# Designing a minibinder against a GlcG/HbpS family heme-binding protein

The target, a GlcG/HbpS family heme-binding protein from Sphingomonadaceae: MTNFKRAAVALGLTMSLLCINAGCAQQADAKIGTAGNEPLTYGAPISLDEATRLVERGIALAKALGRPMAFAIVEPSGDLVAFVRMDGVVYASTQVAIQKARSAARFRLDTAEFETRVMAGRTVLLASEEVLPIGGGVPILADGCVIGAIGVSGGTSAEDASMARTIIGE

The starting design, a 68-residue helical minibinder: DDDLARELRRDMRRAVRALRDNELVRKLRIYRLARQYLRRAAARGRGLEALQRAERIFREVQREAARQ

A model of the two together, with the target as the first chain:
Amino acid sequence: MTNFKRAAVALGLTMSLLCINAGCAQQADAKIGTAGNEPLTYGAPISLDEATRLVERGIALAKALGRPMAFAIVEPSGDLVAFVRMDGVVYASTQVAIQKARSAARFRLDTAEFETRVMAGRTVLLASEEVLPIGGGVPILADGCVIGAIGVSGGTSAEDASMARTIIGE
Amino acid sequence: DDDLARELRRDMRRAVRALRDNELVRKLRIYRLARQYLRRAAARGRGLEALQRAERIFREVQREAARQ
Repeated sequence: MTNFKRAAVALGLTMSLLCINAGCAQQADAKIGTAGNEPLTYGAPISLDEATRLVERGIALAKALGRPMAFAIVEPSGDLVAFVRMDGVVYASTQVAIQKARSAARFRLDTAEFETRVMAGRTVLLASEEVLPIGGGVPILADGCVIGAIGVSGGTSAEDASMARTIIGE
Repeated sequence: DDDLARELRRDMRRAVRALRDNELVRKLRIYRLARQYLRRAAARGRGLEALQRAERIFREVQREAARQ
């Protein structure tokens, strides 16, 4: 092997090590050089400021639709960061919104996806009390990492899921 | 276990009929019924068989509801 090839290999290894040290926020092209998506991982928990902005956006959107809703923002543990219940929403939506958010955060998966699987017969998912298979819970990502989740309740499960995704900008 | 499965099927059909127009309550009710069945069957050491039966019952009841 020529000295040029040895030098190129050494430089490439050094660059890879630097990328690896960047942590969860690192979605560097060096790792992407293989096919496929990286699995979801957890990041630092969503701040109160960001959670408040998302809830305020949700209220504005729900008002524009004339649809009272409840909104919950949780950190990755499923613990509540922010919650709002609009006037006129059914009281059941309070706990349902929180449970949707908790389920989405703790499993890093939309609750609409749980709903699809359970309704198709994957009832093994119901063995966990933590799975709430009703659309409206969506993980919140920052730099490819799950930093929390939102839960929305007040419409149909499809409407709640669409609202949740719209609020977080997806 | 056959008695548990018959009970689940009957109660889910009743819930789907009675709650046709209340999606959230219907889903919460049928999920609670399925969980209760799985817990009771697991307590008797029949957890794997119960999962397979619950899957068949869930598909059956959902297919019947879609035909209405």

Binder helices 2 and 3 lie across the site. On the target, Val118, Met119, Thr123, Val124 and Leu126 form a largely hydrophobic patch, followed by a loop running through Glu129, Pro133 and Ile134. Beyond it lies a more polar area around Lys100, Ser153 and Ser157. All structures and binding effects here are model predictions, not experimental findings.

Each variant is compared with the parent sequence, the best design so far. Mutations are always in the binder.

## The hydrophobic patch and adjoining loop

The first variant is Y31V/R44Q/F58Y. Binder Tyr31 spans target Val118, Met119, Leu126, Pro133 and Ile134 and hydrogen-bonds to the Pro133 backbone; Phe58 rests on Val118, Met119 and Thr123; Arg44 has no steady contact. The variant ranks far lower. Val31 reaches only Pro133, while Tyr58 trades Thr123 for Leu126. Lost packing may contribute, but the mutations' effects are entangled.

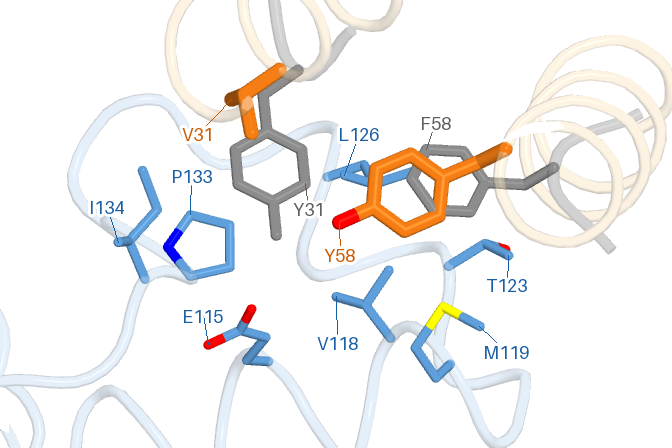
F58Y and Y31V by target Val118, Met119 and Pro133, with old side chains gray, new ones orange and target residues blue. These views use one predicted model apiece and draw its polar contacts as dashes; the description keeps to bonds found in a majority of the models.

R35Y replaces an arginine that hydrogen-bonds to the backbone of target Leu126, Ser128 and Val131. Predicted binding is far weaker, and the binder cannot be placed reliably. Tyrosine probably cannot imitate a guanidinium group donating to several carbonyls at once.

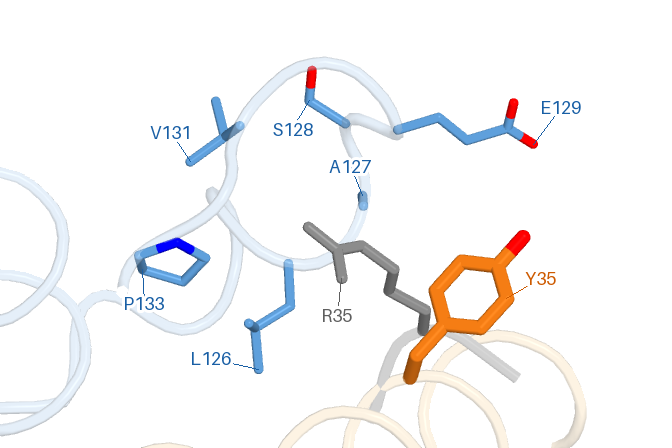
R35Y with target Leu126, Ser128 and Val131.

R59F changes a residue that just grazes target Ala120 and Gly121. The ranking is essentially unchanged, so the parent sequence stays. The ring finds no lasting partner, and the arginine apparently had little to lose.

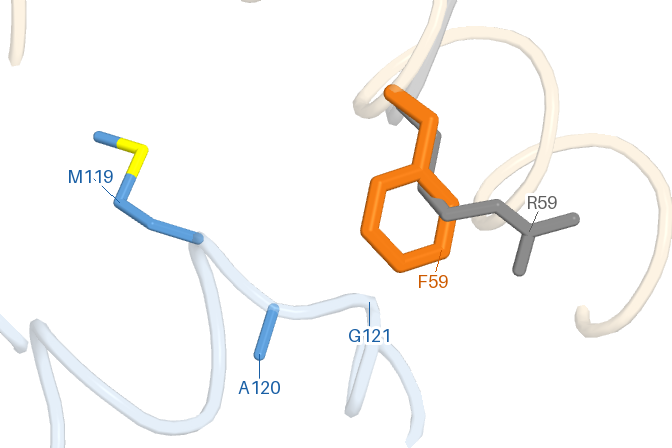
R59F with target Met119, Ala120 and Gly121.

R35M/E55H alters the loop-binding arginine along with Glu55, which lies against target Gly121. By the model, this variant is far less likely to bind, and no reliable arrangement emerges. Methionine is long but cannot donate hydrogen bonds, which fits the R35Y result, although His55 may share responsibility.

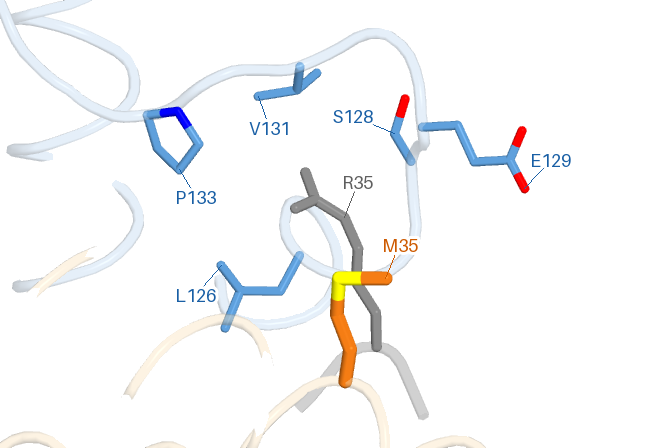
R35M with target Leu126, Ser128 and Val131.

In L38E, the outgoing leucine only brushes target Thr123, Leu126 and Ala127. The modelled interaction gets much weaker. The binder docks differently, leaving Glu38 without a steady partner. A carboxylate is probably costly to shield from water beside this nonpolar surface.

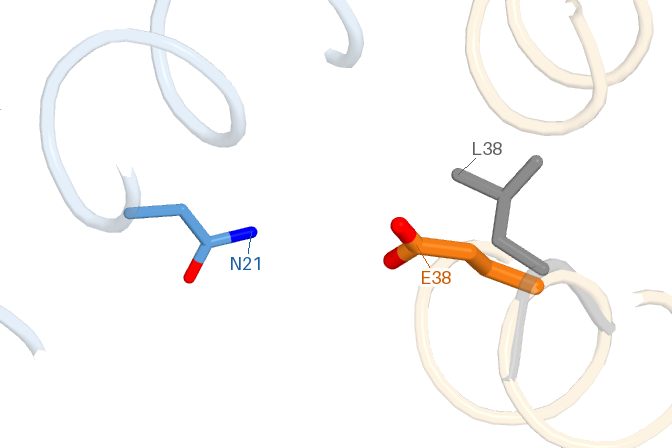
L38E near target Asn21, with the old binder laid onto the new pose.

F58Y by itself adds a hydroxyl to the ring covering target Val118, Met119 and Thr123. It ranks lower. Tyr58 keeps only Met119, and binder Tyr31 loses Val118 and Met119, suggesting that the polar tip disturbs the packing here.

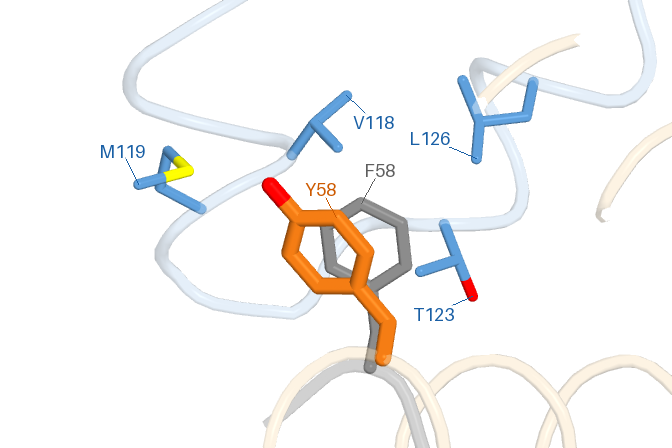
F58Y with target Val118, Met119 and Thr123.

## The Lys100 area and the helix 3 face

L24E puts a charge where leucine touches target Val96 and Ile134. Predicted binding is stronger, and this becomes the parent sequence. Glu24 forms a salt bridge with target Lys100, hydrogen-bonds to Ser153 and the Ser157 backbone, and still lies against Ile134. Those polar partners, which leucine cannot use, appear to outweigh the like charge of nearby target Asp160.

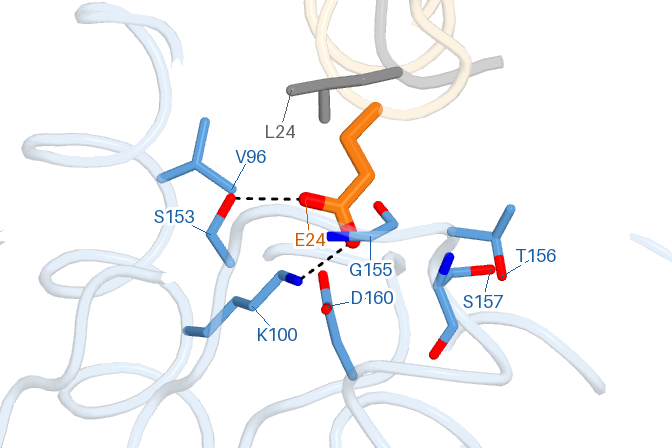
L24E with target Val96, Lys100, Ser153, Ser157 and Asp160.

D1E/D2S/F58W changes two N-terminal residues clear of the target, plus Phe58, which now covers target Val118, Met119, Thr123 and Leu126. The result is expected to be a weaker binder. Trp58 holds only Met119, so the larger ring may fit poorly in this setting, though the terminal mutations could also matter.

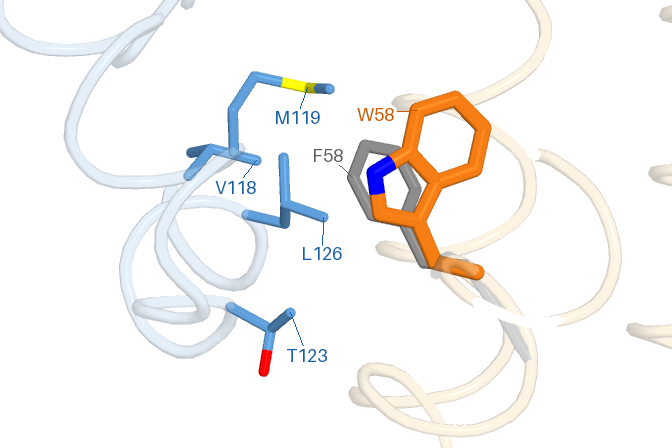
F58W with target Val118, Met119, Thr123 and Leu126.

E24D/E55V shortens the acid paired with target Lys100 and replaces Glu55, now against target Gly121 and Thr123. The modelled interaction weakens. Asp24 keeps the salt bridge but loses Ile134 and Thr156, while Val55 retains only Thr123. Glutamate's extra reach may help, but either mutation could be responsible.

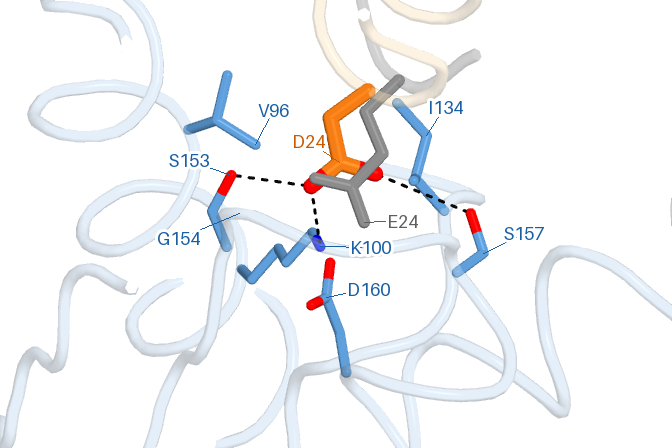
E24D with target Lys100, Ile134, Ser153 and Ser157.

With L51F/R59N, the residues replaced are a leucine on target Val124 and the arginine skimming Ala120 and Gly121. This variant ranks lower. Phe51 finds nothing beyond Val124, Asn59 has no steady contact, and binder Phe58 slips off target Leu126. The added bulk may disturb neighboring packing.

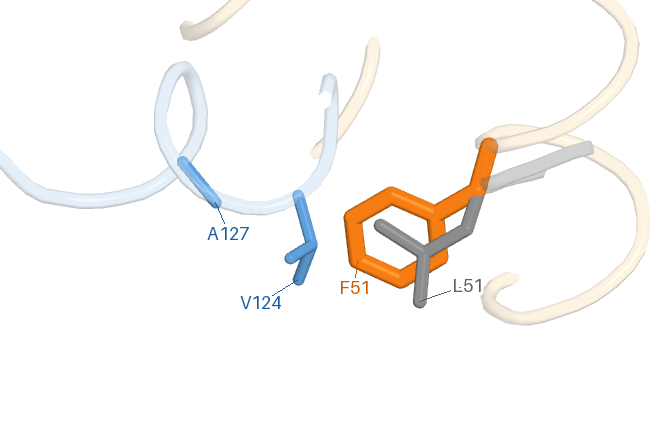
L51F with target Val124 and Ala127.

## Around Pro133, Ala127 and Met119

Next is Y31L/G47F/E55A. In the parent sequence, Tyr31 touches target Leu126, Pro133 and Ile134 and bonds to the Pro133 backbone, Gly47 has no steady contact, and Glu55 meets Gly121 and Thr123. The variant is expected to be a stronger binder, and all three mutations carry forward. Leu31 keeps only Pro133, Phe47 reaches Ala127 and Ala55 sits on Thr123. Binder Arg35 also gains backbone hydrogen bonds to target Leu125 and Val131. The new nonpolar contact is a plausible benefit, but no mutation is isolated. Evidently Tyr31 is dispensable here.

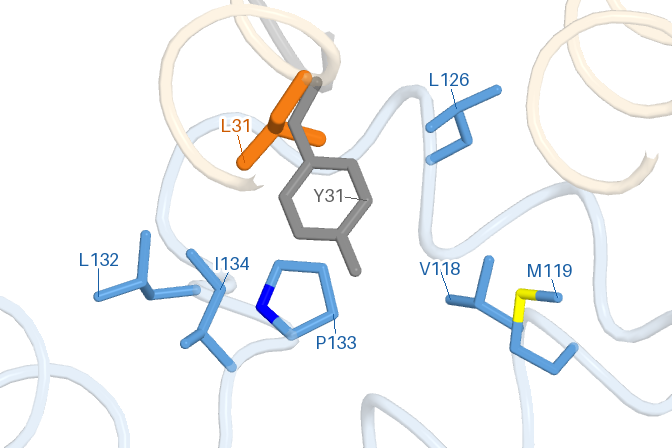
Y31L with target Leu126, Pro133 and Ile134.

F58W alone enlarges the ring lying on target Val118, Met119 and Leu126. Predicted binding is weaker. Trp58 touches the same residues, but binder Arg63 loses its hydrogen bond to the Met119 backbone, perhaps because the indole nudges helix 3.

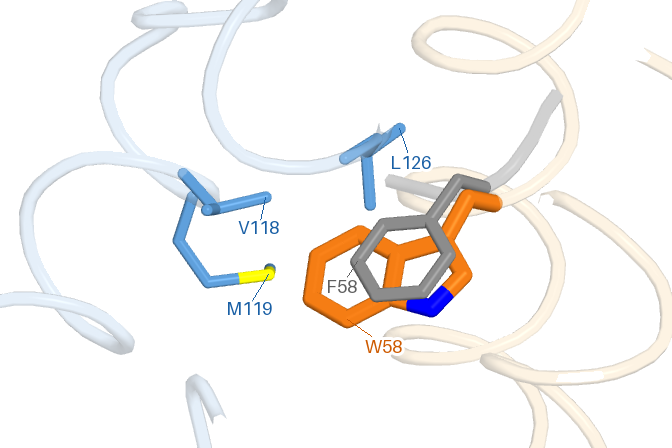
F58W with target Val118, Met119 and Leu126.

R39F/R59Y removes the arginine paired with target Glu129 and another that now rests on Met119. The model rates it less likely to bind. Tyr59 picks up Val118, including its backbone, and Thr123, but Phe39 has no partner and binder Arg63 leaves Met119. The missing salt bridge is a likely contributor.

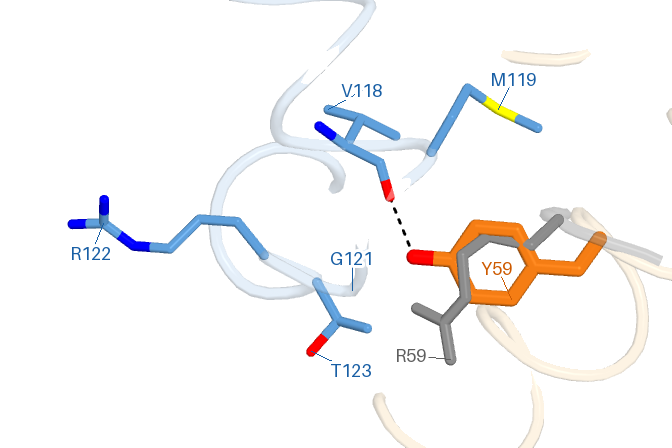
R59Y with target Val118, Met119 and Thr123.

L31T/F58W combines a smaller side chain where leucine touches target Pro133 with a larger ring where phenylalanine covers Val118, Met119 and Leu126. It ranks higher and becomes the parent sequence. Both positions keep their partners, while binder Phe47 and Leu51 gain target Val124 and Leu51 makes a backbone hydrogen bond with Thr123. Since F58W alone lowered the same parent's rank, Thr31 seems to matter, possibly by making room for the indole. L31T is not tested alone.

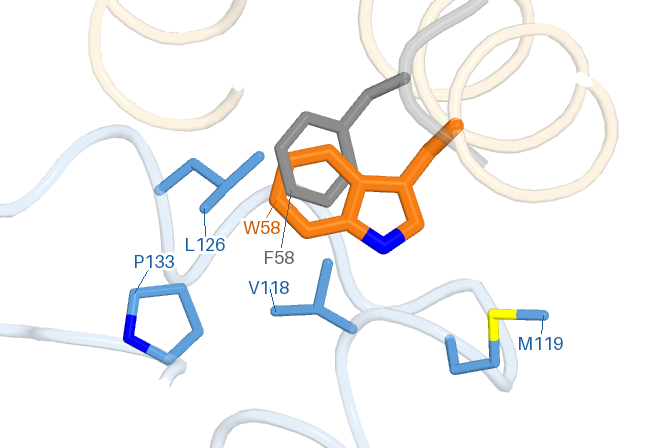
F58W with target Val118, Met119, Leu126 and Pro133.

## The helix 3 contacts and the binder's core

D3E/N22D/W58Y changes two residues without steady contacts and the tryptophan on target Val118, Met119 and Leu126. The modelled interaction gets weaker. Tyr58 keeps those partners and Asp22 grazes target Val90, but binder Phe47 and Leu51 lose Val124. This agrees with the earlier F58Y result without isolating the tyrosine.

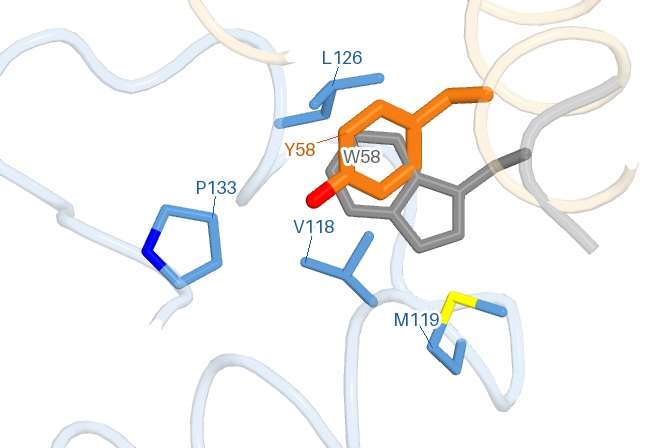
W58Y with target Val118, Met119 and Leu126.

M12G/R44Q involves two residues that make no steady contact with the target. It ranks lower. Neither replacement finds a partner, and binder Phe47 loses target Val124. The contacts explain little, but glycine may destabilize helix 1.

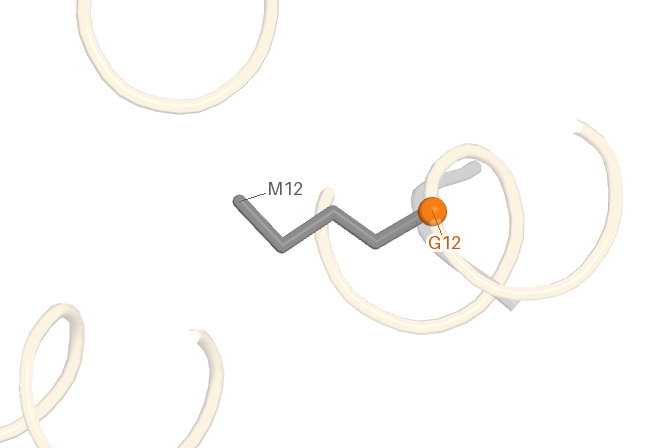
M12G, with no target residue close enough to be drawn.

Q62S shortens a glutamine lying against target Met119. Predicted binding is far weaker. Ser62 scarcely reaches the methionine, and at the other end of helix 3, Phe47 and Leu51 lose target Val124. Glutamine's length probably helps seat the whole helix.

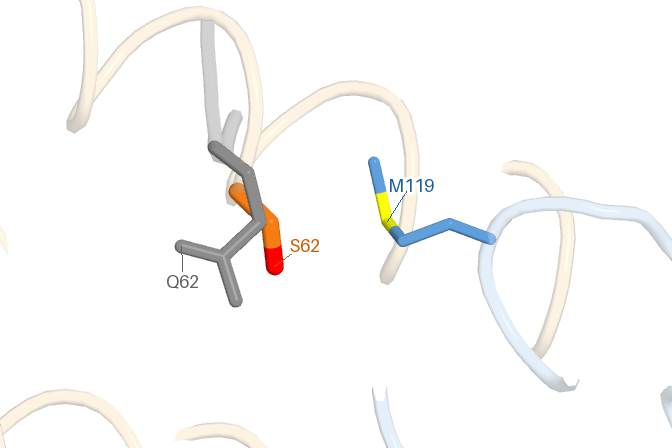
Q62S with target Met119.

M12G/V25L pairs the helix 1 mutation, away from the interface, with replacement of a valine that lightly touches target Ala92. This variant is much less likely to bind, by the model. Leu25 settles against Ala92, but binder Glu24 loses its hydrogen bond to the target's Ser157 backbone. The larger side chain may displace Glu24, compounding any cost of the glycine.

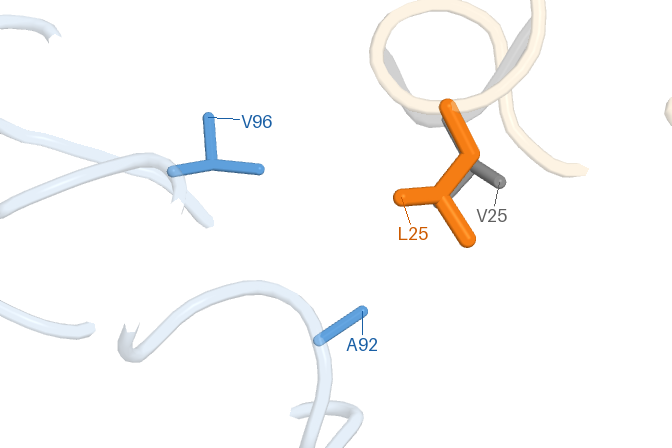
V25L with target Ala92 and Val96.

## What the predictions favor

The best design carries L24E/Y31T/G47F/E55A/F58W. It ranks far higher than the start, and its interface is predicted with confidence.

Its sequence: DDDLARELRRDMRRAVRALRDNEEVRKLRITRLARQYLRRAAARGRFLEALQRAARIWREVQREAARQ

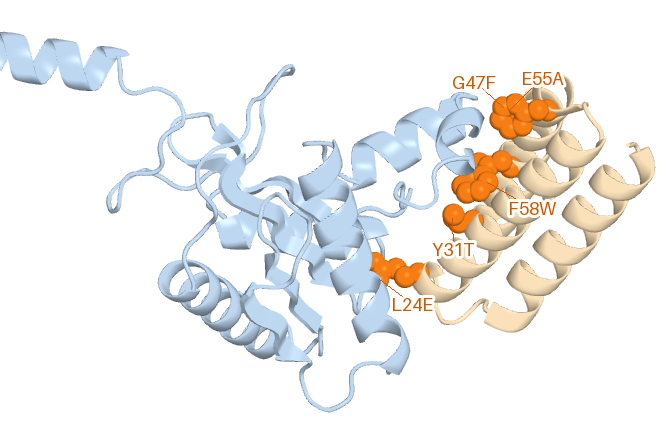
The final complex, with the target pale blue, the binder pale orange and side chains that differ from the start as orange spheres.

On binder helix 2, the predictions favor precise polar pairing: glutamate at 24 for target Lys100, Ser153 and Ser157, and arginine at 35 for the backbone of Leu126, Ser128 and Val131. Binder Arg39 pairs with target Glu129, and Lys27 with Glu115, although neither is tested alone.

Over the hydrophobic patch, they favor close packing: nonpolar Leu38 on target Leu126, Phe47 and Leu51 around Val124, a small residue at 55, and a side chain as long as Gln62 against Met119. Position 58 suits an aromatic ring, with tryptophan favored only alongside Thr31, so choose those two together.

The predictions argue against replacing Arg35, an acid at 38, tyrosine at 58, serine at 62 and, less certainly, glycine within helix 1. Extra bulk at 25, 51 or 59 shows no predicted benefit in the variants tried.